# Side-chain changes in a minibinder against an octopus universal stress protein

The target was the octopus universal stress protein in QAH/OAS sulfhydrylase 3'region, isoform X1.

Target sequence: MAQERTIVIAVDGSSDSEYAFNWTIENILKENDYLICAHCPEPMPLTTGDPVTISNQFKVIEDGVQHLIAKFAEILKKKSIKGKVLRLTGKPKEAIIAASKEEKANMIVTGTRGLGIVGRTILGSVSDYVAHNAQIPVVIVRKE

Starting binder: EFEIYDPKQLRKYLRSLLDEIIEYMKKRGGSKEEILDLIKEILSIIKNPRVAKEVLKEFEKIIQ

In silico complex, binder last:
Amino acid sequence: MAQERTIVIAVDGSSDSEYAFNWTIENILKENDYLICAHCPEPMPLTTGDPVTISNQFKVIEDGVQHLIAKFAEILKKKSIKGKVLRLTGKPKEAIIAASKEEKANMIVTGTRGLGIVGRTILGSVSDYVAHNAQIPVVIVRKE
Amino acid sequence: EFEIYDPKQLRKYLRSLLDEIIEYMKKRGGSKEEILDLIKEILSIIKNPRVAKEVLKEFEKIIQ
């Protein structure tokens, strides 16, 4: 099966990210496009705590990541959208650009702002960085 | 076919995280046994048993 375009969309658990995802499916995505939902969780802080606290923090983060991955994977399956959900590592803004290059993406889609697993936004920093540094078309989807 | 997870990215993340945990535990005076127990507990949470087992073997060698 030949791919027409590969579109990378940065996703997290926020309503902004979910809006951007739905908007992309409705307004950008074509029948033969390949959609990559890329999620880059924030690094786990190791600044305080005993071993039990560290393992509990990791479990909370990992459960959140797995839940998010499963959510988007199910949506792609239900809508018969060709694609995958990709978990990235490192700094989210750099990781999204790197993934788009590795996957030979034709376009990057981001929302404006979202919340991470620990209440931190990754899309405000990601959208700004991607808009300035990506060498392919970037679509920034505002929720309003 | 549908790919949900990237084992290469997971291995990379786990190696980086576990290196930081080892450094942190050594600074607070943690024993080899305490460090290994924490690593095993973290890896038991991973839903990819092949990657978890692979990374555990790697770090057992490092800690010994």
């Amino acid at each position: 099966m030949a791919q027409e375009r590969t579109i990378v969309i940065a996703v997290d658990g926020s309503s902004d990210s979910e809006y951007a995802f739905n908007w992309t499916i409705e307004n950008i995505l074509k029948e033969n496009d390949y959609l990559i939902c890329a999620h880059c969780p924030e690094p786990m802080p190791l600044t305080t705590g005993d071993p039990v606290t560290i393992s509990n923090q990791f479990k909370v983060i990992e459960d959140g990541v797995q839940h998010l991955i499963a959510k988007f994977a199910e949506i792609l399956k239900k809508k018969s959208i060709k694609g995958k959900v990709l978990r990235l590592t490192g700094k989210p803004k750099e990781a999204i650009i790197a993934a788009s290059k590795e996957e030979k993406a034709n376009m990057i889609v981001t929302g404006t702002r979202g919340l991470g697993i620990v209440g931190r936004t990754i899309l405000g920093s990601v959208s700004d960085y991607v808009a300035h540094n990506a060498q392919i078309p970037v679509v920034i989807v505002r929720k309003e | 076919e549908f790919e949900i997870y990237d084992p290469k990215q997971l291995r990379k993340y786990l190696r980086s995280l576990l290196d930081e945990i080892i450094e942190y535990m050594k600074k607070r005076g943690g024993s080899k046994e305490e460090i290994l127990d924490l690593i095993k507990e973290i890896l038991s949470i991973i839903k990819n048993p092949r990657v978890a087992k692979e990374v555990l073997k790697e770090f057992e060698k490092i800690i010994q």

All structures and binding effects described here are computed estimates that would need to be confirmed by experiment.

Round 1. With the change I4Y, affinity was predicted to stay about the same. In the binder's N-terminal loop, I4 had rested against target A73, and the larger tyrosine also reached I69 and A70. Binder L17, however, lost contact with target M44. The starting design remained the current lead.

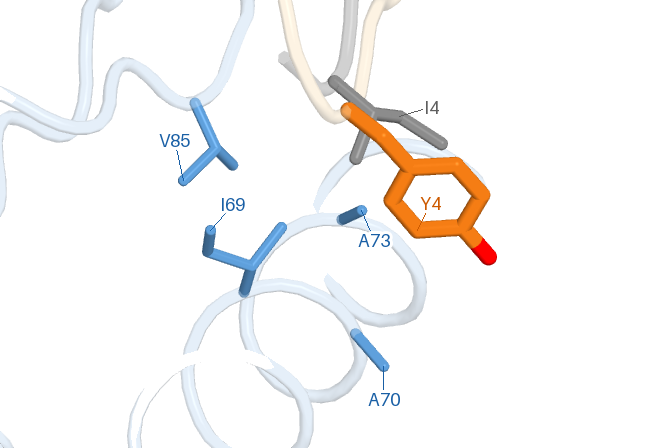
I4Y beside target I69, A70, A73 and V85, with the old side chain in gray, the new one in orange and target residues in blue. Each close-up shows one of several predicted models, with close polar atoms joined by dashes; a bond that most other predictions lack is treated as absent in the text.

Round 2. Carrying Q9L, E20Y and I21M, the binder was predicted to interact far more weakly than the current lead. All three positions lay in its first helix, where Q9 had grazed target R87, L88 and T89, E20 had grazed L46, and I21 had sat against L46. The variant could not be placed reliably, so contacts offered no explanation. It was discarded.

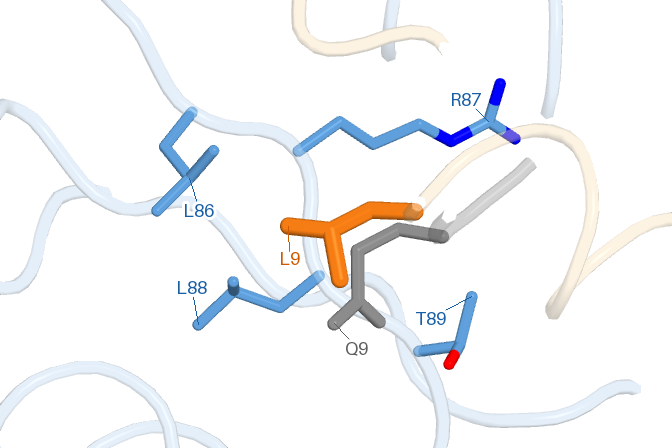
Q9L with target L86, R87, L88 and T89.

Round 3. Incorporating Q9Y and Y24F gave a large predicted boost in affinity. Where Q9 had made only glancing contact, Y9 lay against target L86, L88 and E103 and hydrogen-bonded to E103, using both its ring and its hydroxyl. Binder Y24 had touched target I54 and hydrogen-bonded to the G49 backbone. F24 gave up that bond but kept I54 and spread along the L46–G49 loop. Better burial of the rings may explain the gain, though neither change was tested alone. Both entered the current lead.

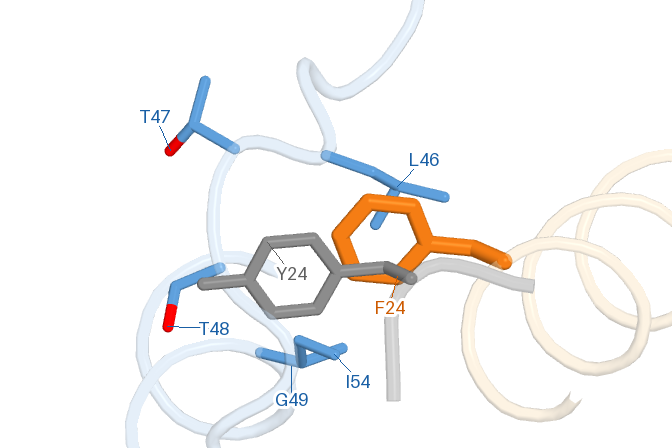
Y24F with target L46, T47, T48, G49 and I54.

Round 4. Applied to the current lead, I4R and K47L strongly disfavored binding in the model. Binder I4 had contacted target A73 and L76 and formed a backbone hydrogen bond with V85, whereas R4 only brushed I69 and V85. After the binder's second helix, K47 had skimmed target Q66, and L47 found no lasting partner. A charged arginine may suit the nonpolar patch poorly, but the two effects were not separated. Neither change was kept.

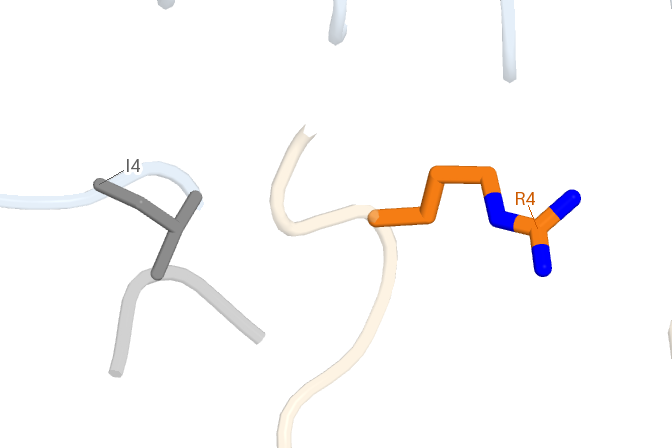
I4R, with the old binder laid onto the new pose and no target residue close enough to be drawn.

Round 5. With E3R, F24H and L38Y, affinity was expected to fall sharply. Binder E3 had been marginal to the interface, but F24 had covered target L46–G49 and I54, and L38 in the second helix had met P51, I54 and S55. No dependable complex emerged to show which change mattered, and all were dropped.

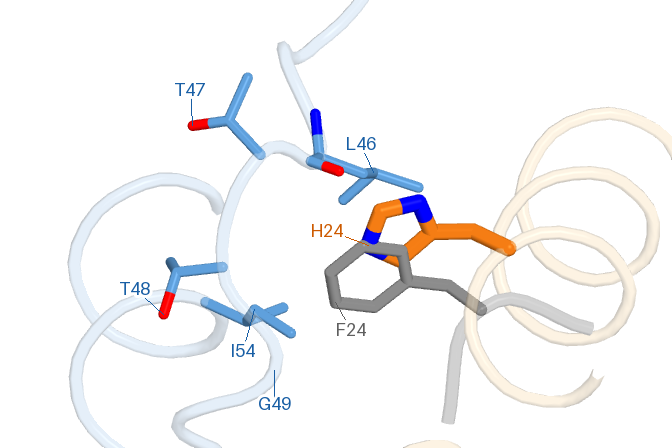
F24H with target L46, T47, T48, G49 and I54.

Round 6. Carrying K12D, the binder formed a weaker predicted interaction than the current lead. K12, in the first helix, had leaned on target T89, which the short aspartate scarcely reached. The backbone bond between binder I4 and target V85 also disappeared. Lysine's length or positive charge probably served this site better, and it was retained.

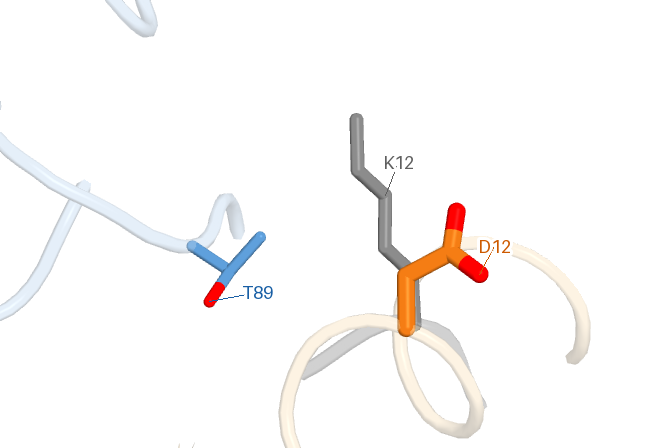
K12D with target T89.

Round 7. Incorporating F2W, S16Q and I42V reduced the computed affinity. At the binder's N-terminus, W2 extended the contact of F2 with target K82 to S80 and I81. Q16 hydrogen-bonded to target T89, which S16 had only grazed, and the smaller V42 still met target F58. Binder I21 lost target M44, but the contacts did not clearly account for the decline. The changes were set aside.

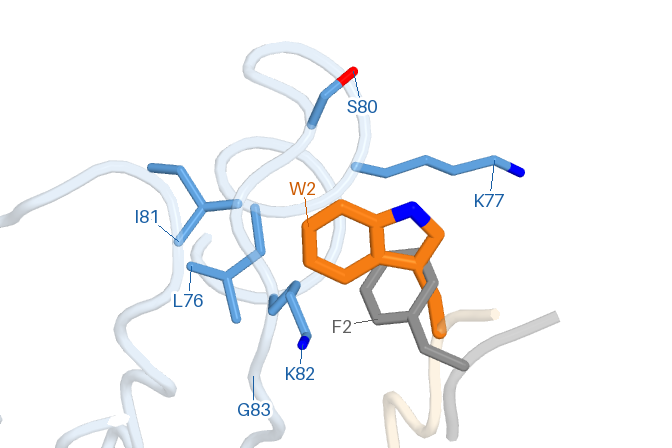
F2W with target L76, K77, S80, I81, K82 and G83.

Round 8. Applied to the current lead, E3K and D6E were predicted to disfavor binding. Binder position 3 stayed peripheral, and E6 preserved both the salt bridge of D6 to target K84 and its contact with L86. However, binder I4 lost its backbone bond to target V85, and F2 and Y9 each lost a contact. The longer acid, or a lysine near target K84, may have unsettled the loop. Neither was adopted.

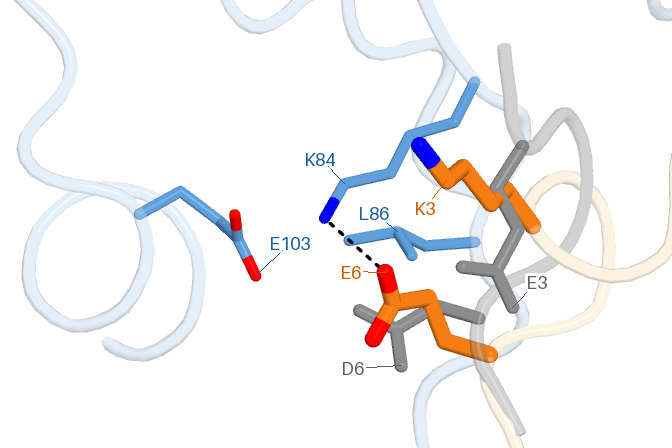
D6E and E3K with target K84, L86 and E103.

Round 9. With L38T, affinity was predicted to increase. Binder L38 had contacted target P51, I54 and S55, while the smaller threonine touched only I54. Elsewhere, binder L10 gained target R87, Y13 gained P41, and I21 exchanged M44 for I54, although M25 lost G49. Less bulk may have let the helices settle more favorably. T38 joined the current lead.

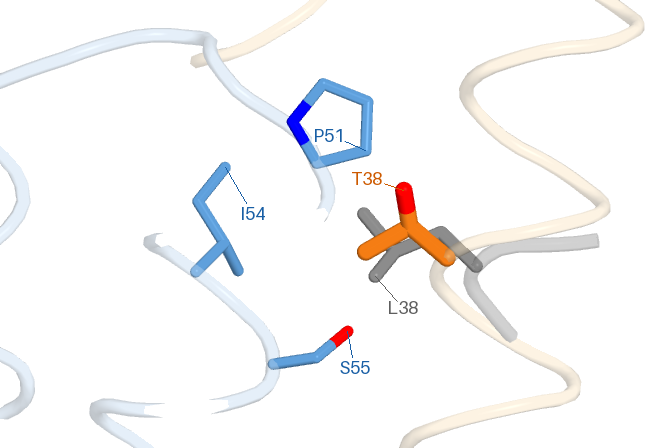
L38T with target P51, I54 and S55.

Round 10. Carrying K47P, the binder was modelled as interacting far more weakly than the current lead. Both lysine and proline touched target Q66, so the local contact did not explain the result. Farther away, binder I4, Y5 and L10 lost target L76, A73 and R87, respectively, while F2 and Y13 gained contacts. Proline restricts the backbone and may have distorted the loop after the second helix. K47 stayed.

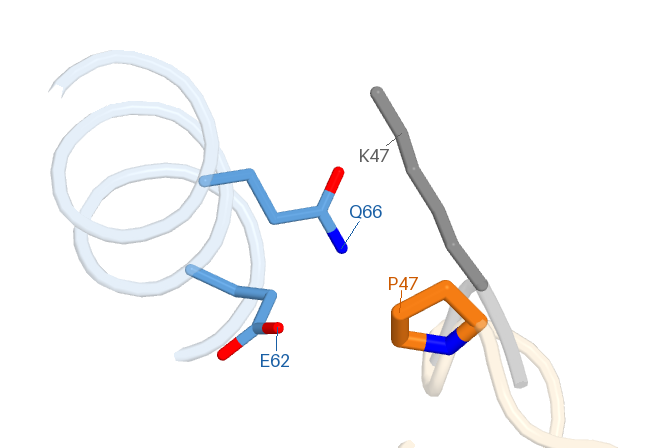
K47P with target E62 and Q66.

Round 11. Incorporating Y13W left predicted affinity essentially unaltered. In the first helix, Y13 had contacted target P41 and R87, with a hydrogen bond to T89 involving backbone. The larger tryptophan kept these and added F58. Binder L17 and I21 gained target M44, while K47 lost Q66. The extra contact brought no clear benefit, and the current lead stood.

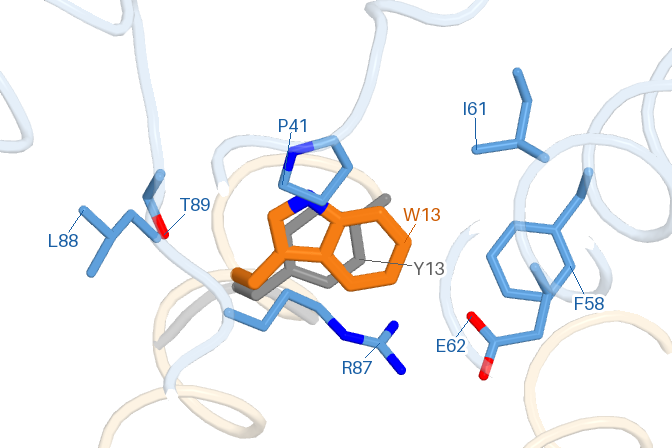
Y13W with target P41, F58, I61, E62, R87, L88 and T89.

Round 12. Applied together, Y5E, Y13W and R28S favored binding in the prediction. Binder Y5 had lain against target I69 and A73, whereas E5 kept I69 and formed a salt bridge with R87. W13 added target F58 and I61 to the contacts of Y13. Binder R28 had touched target T48, while S28 only brushed G49. Binder D6 also gained a backbone bond to target V85. Since Y13W alone had been neutral, the gain probably required at least one other change, plausibly the new charge pair. All three entered the current lead.

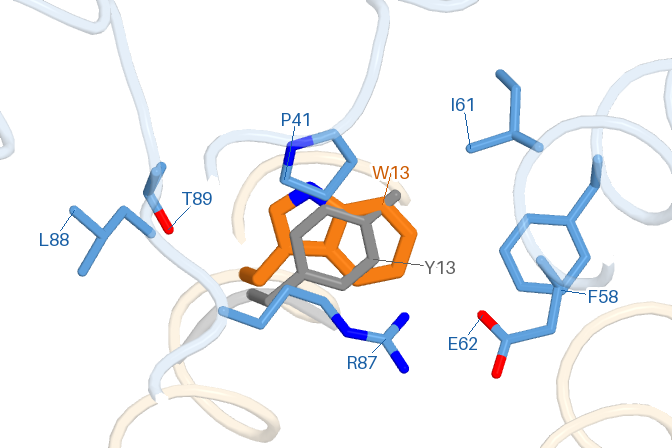
Y13W with target P41, F58, I61, E62, R87, L88 and T89.

Round 13. With I4Y introduced into this newer lead, affinity was again expected to stay put. Y4 kept the contacts of I4 with target A73 and L76 and the backbone bond to V85, trading K84 for K77. The site appeared to accept either hydrophobic side chain, and I4 was retained.

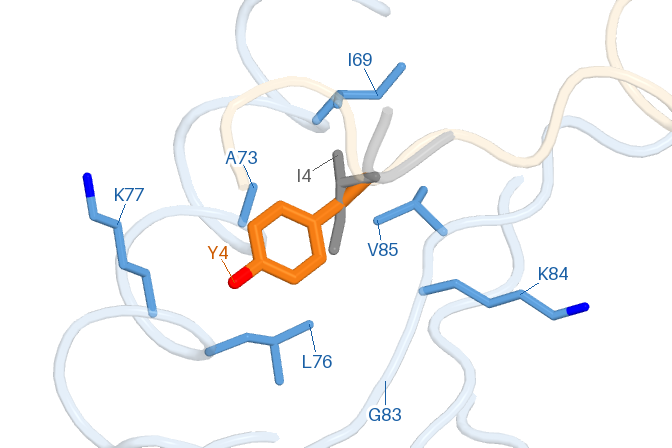
I4Y with target I69, A73, L76, K77, G83, K84 and V85.

Round 14. Carrying D6Y, W13V and L17Q, the binder formed a far weaker predicted interaction than the current lead. Y6 lost the salt bridge of D6 to target K84, its L86 contact and its backbone bond to V85. Binder W13 had spanned target P41, F58, I61 and R87, and L17 had met M44 and F58, but V13 and Q17 reached only T89. Losing a charge pair and hydrophobic cover together probably explained the drop. All three were rejected.

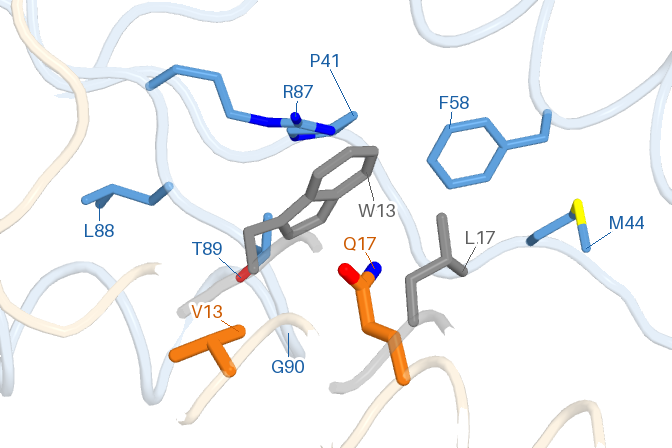
W13V and L17Q with target P41, M44, F58, R87, L88, T89 and G90.

Round 15. Incorporating E5Q, F24H and M25T lowered predicted affinity. Neutral Q5 kept target I69 but replaced the R87 salt bridge with a hydrogen bond. H24 hydrogen-bonded to the backbone of target L46 and T48, yet covered less of that loop than F24. T25 only skimmed target I54, on which M25 had rested. The new hydrogen bonds apparently did not offset the lost charge and nonpolar contact, and the changes were not kept.

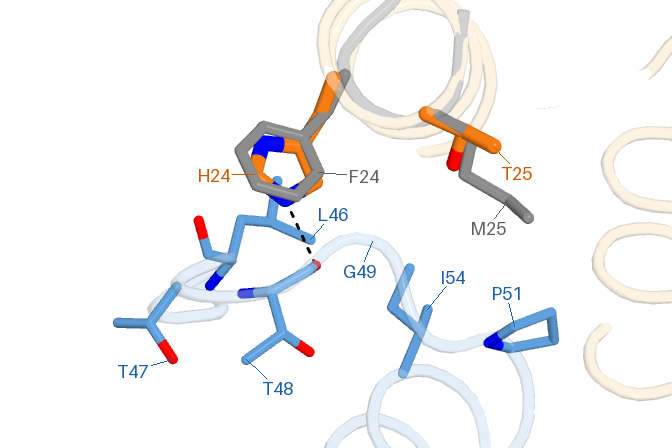
F24H and M25T with target L46, T47, T48, G49, P51 and I54.

Round 16. Applied to the current lead, I4Y and I42L were roughly binding-neutral in the model. Y4 again exchanged target K84 for K77. In the second helix, L42 kept the contact of I42 with target F58 and added S55, while binder T38 lost target I54. Both swaps preserved hydrophobic character, which may explain the tolerance. The current lead was unchanged.

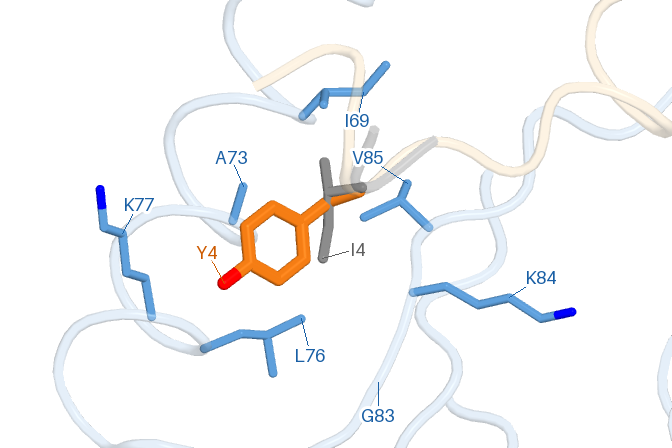
I4Y with target I69, A73, L76, K77, G83, K84 and V85.

The best design overall came from round 12 and carried Y5E, Q9Y, Y13W, Y24F, R28S and L38T. It was predicted to bind far better than the starting binder, with a confidently modelled interface.

Final binder: EFEIEDPKYLRKWLRSLLDEIIEFMKKSGGSKEEILDTIKEILSIIKNPRVAKEVLKEFEKIIQ

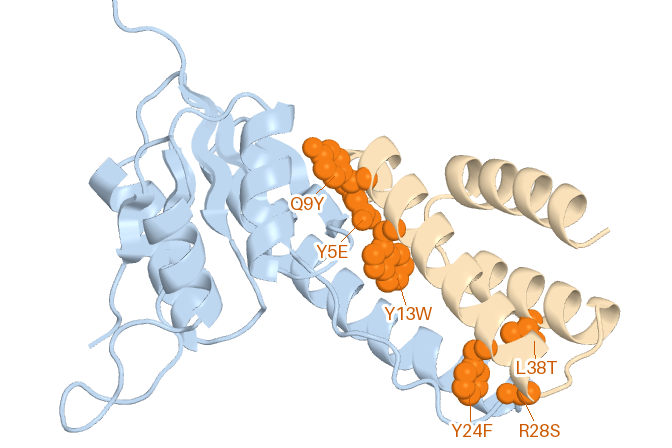
The final complex, with the target in pale blue, the binder in pale orange and side chains that differ from the start as orange spheres.

The predictions favored a binder whose N-terminal loop formed backbone bonds with target V85, with isoleucine or tyrosine at position 4 against A73 and L76, and acidic E5 and D6 paired with target R87 and K84. Along the first helix, the preferred design used K8 opposite target E102, Y9 against L86, L88 and E103, and K12 rather than aspartate. It placed a large aromatic at position 13 near target P41, F58 and R87, and nonpolar L17, I21, F24 and M25 over M44, the L46–G49 loop and I54. On the second helix and the adjoining loop, the predictions favored a small threonine at 38, with hydrophobic residues at 42, 45 and 46 around target F58.

They argued against proline at binder position 47 and aspartate at 12. Less certainly, because these changes came in groups, they disfavored arginine at 4, removing the acids at 5 and 6, and small or polar replacements at 13, 17, 24 and 25. Added contacts or hydrogen bonds did not by themselves ensure higher predicted affinity.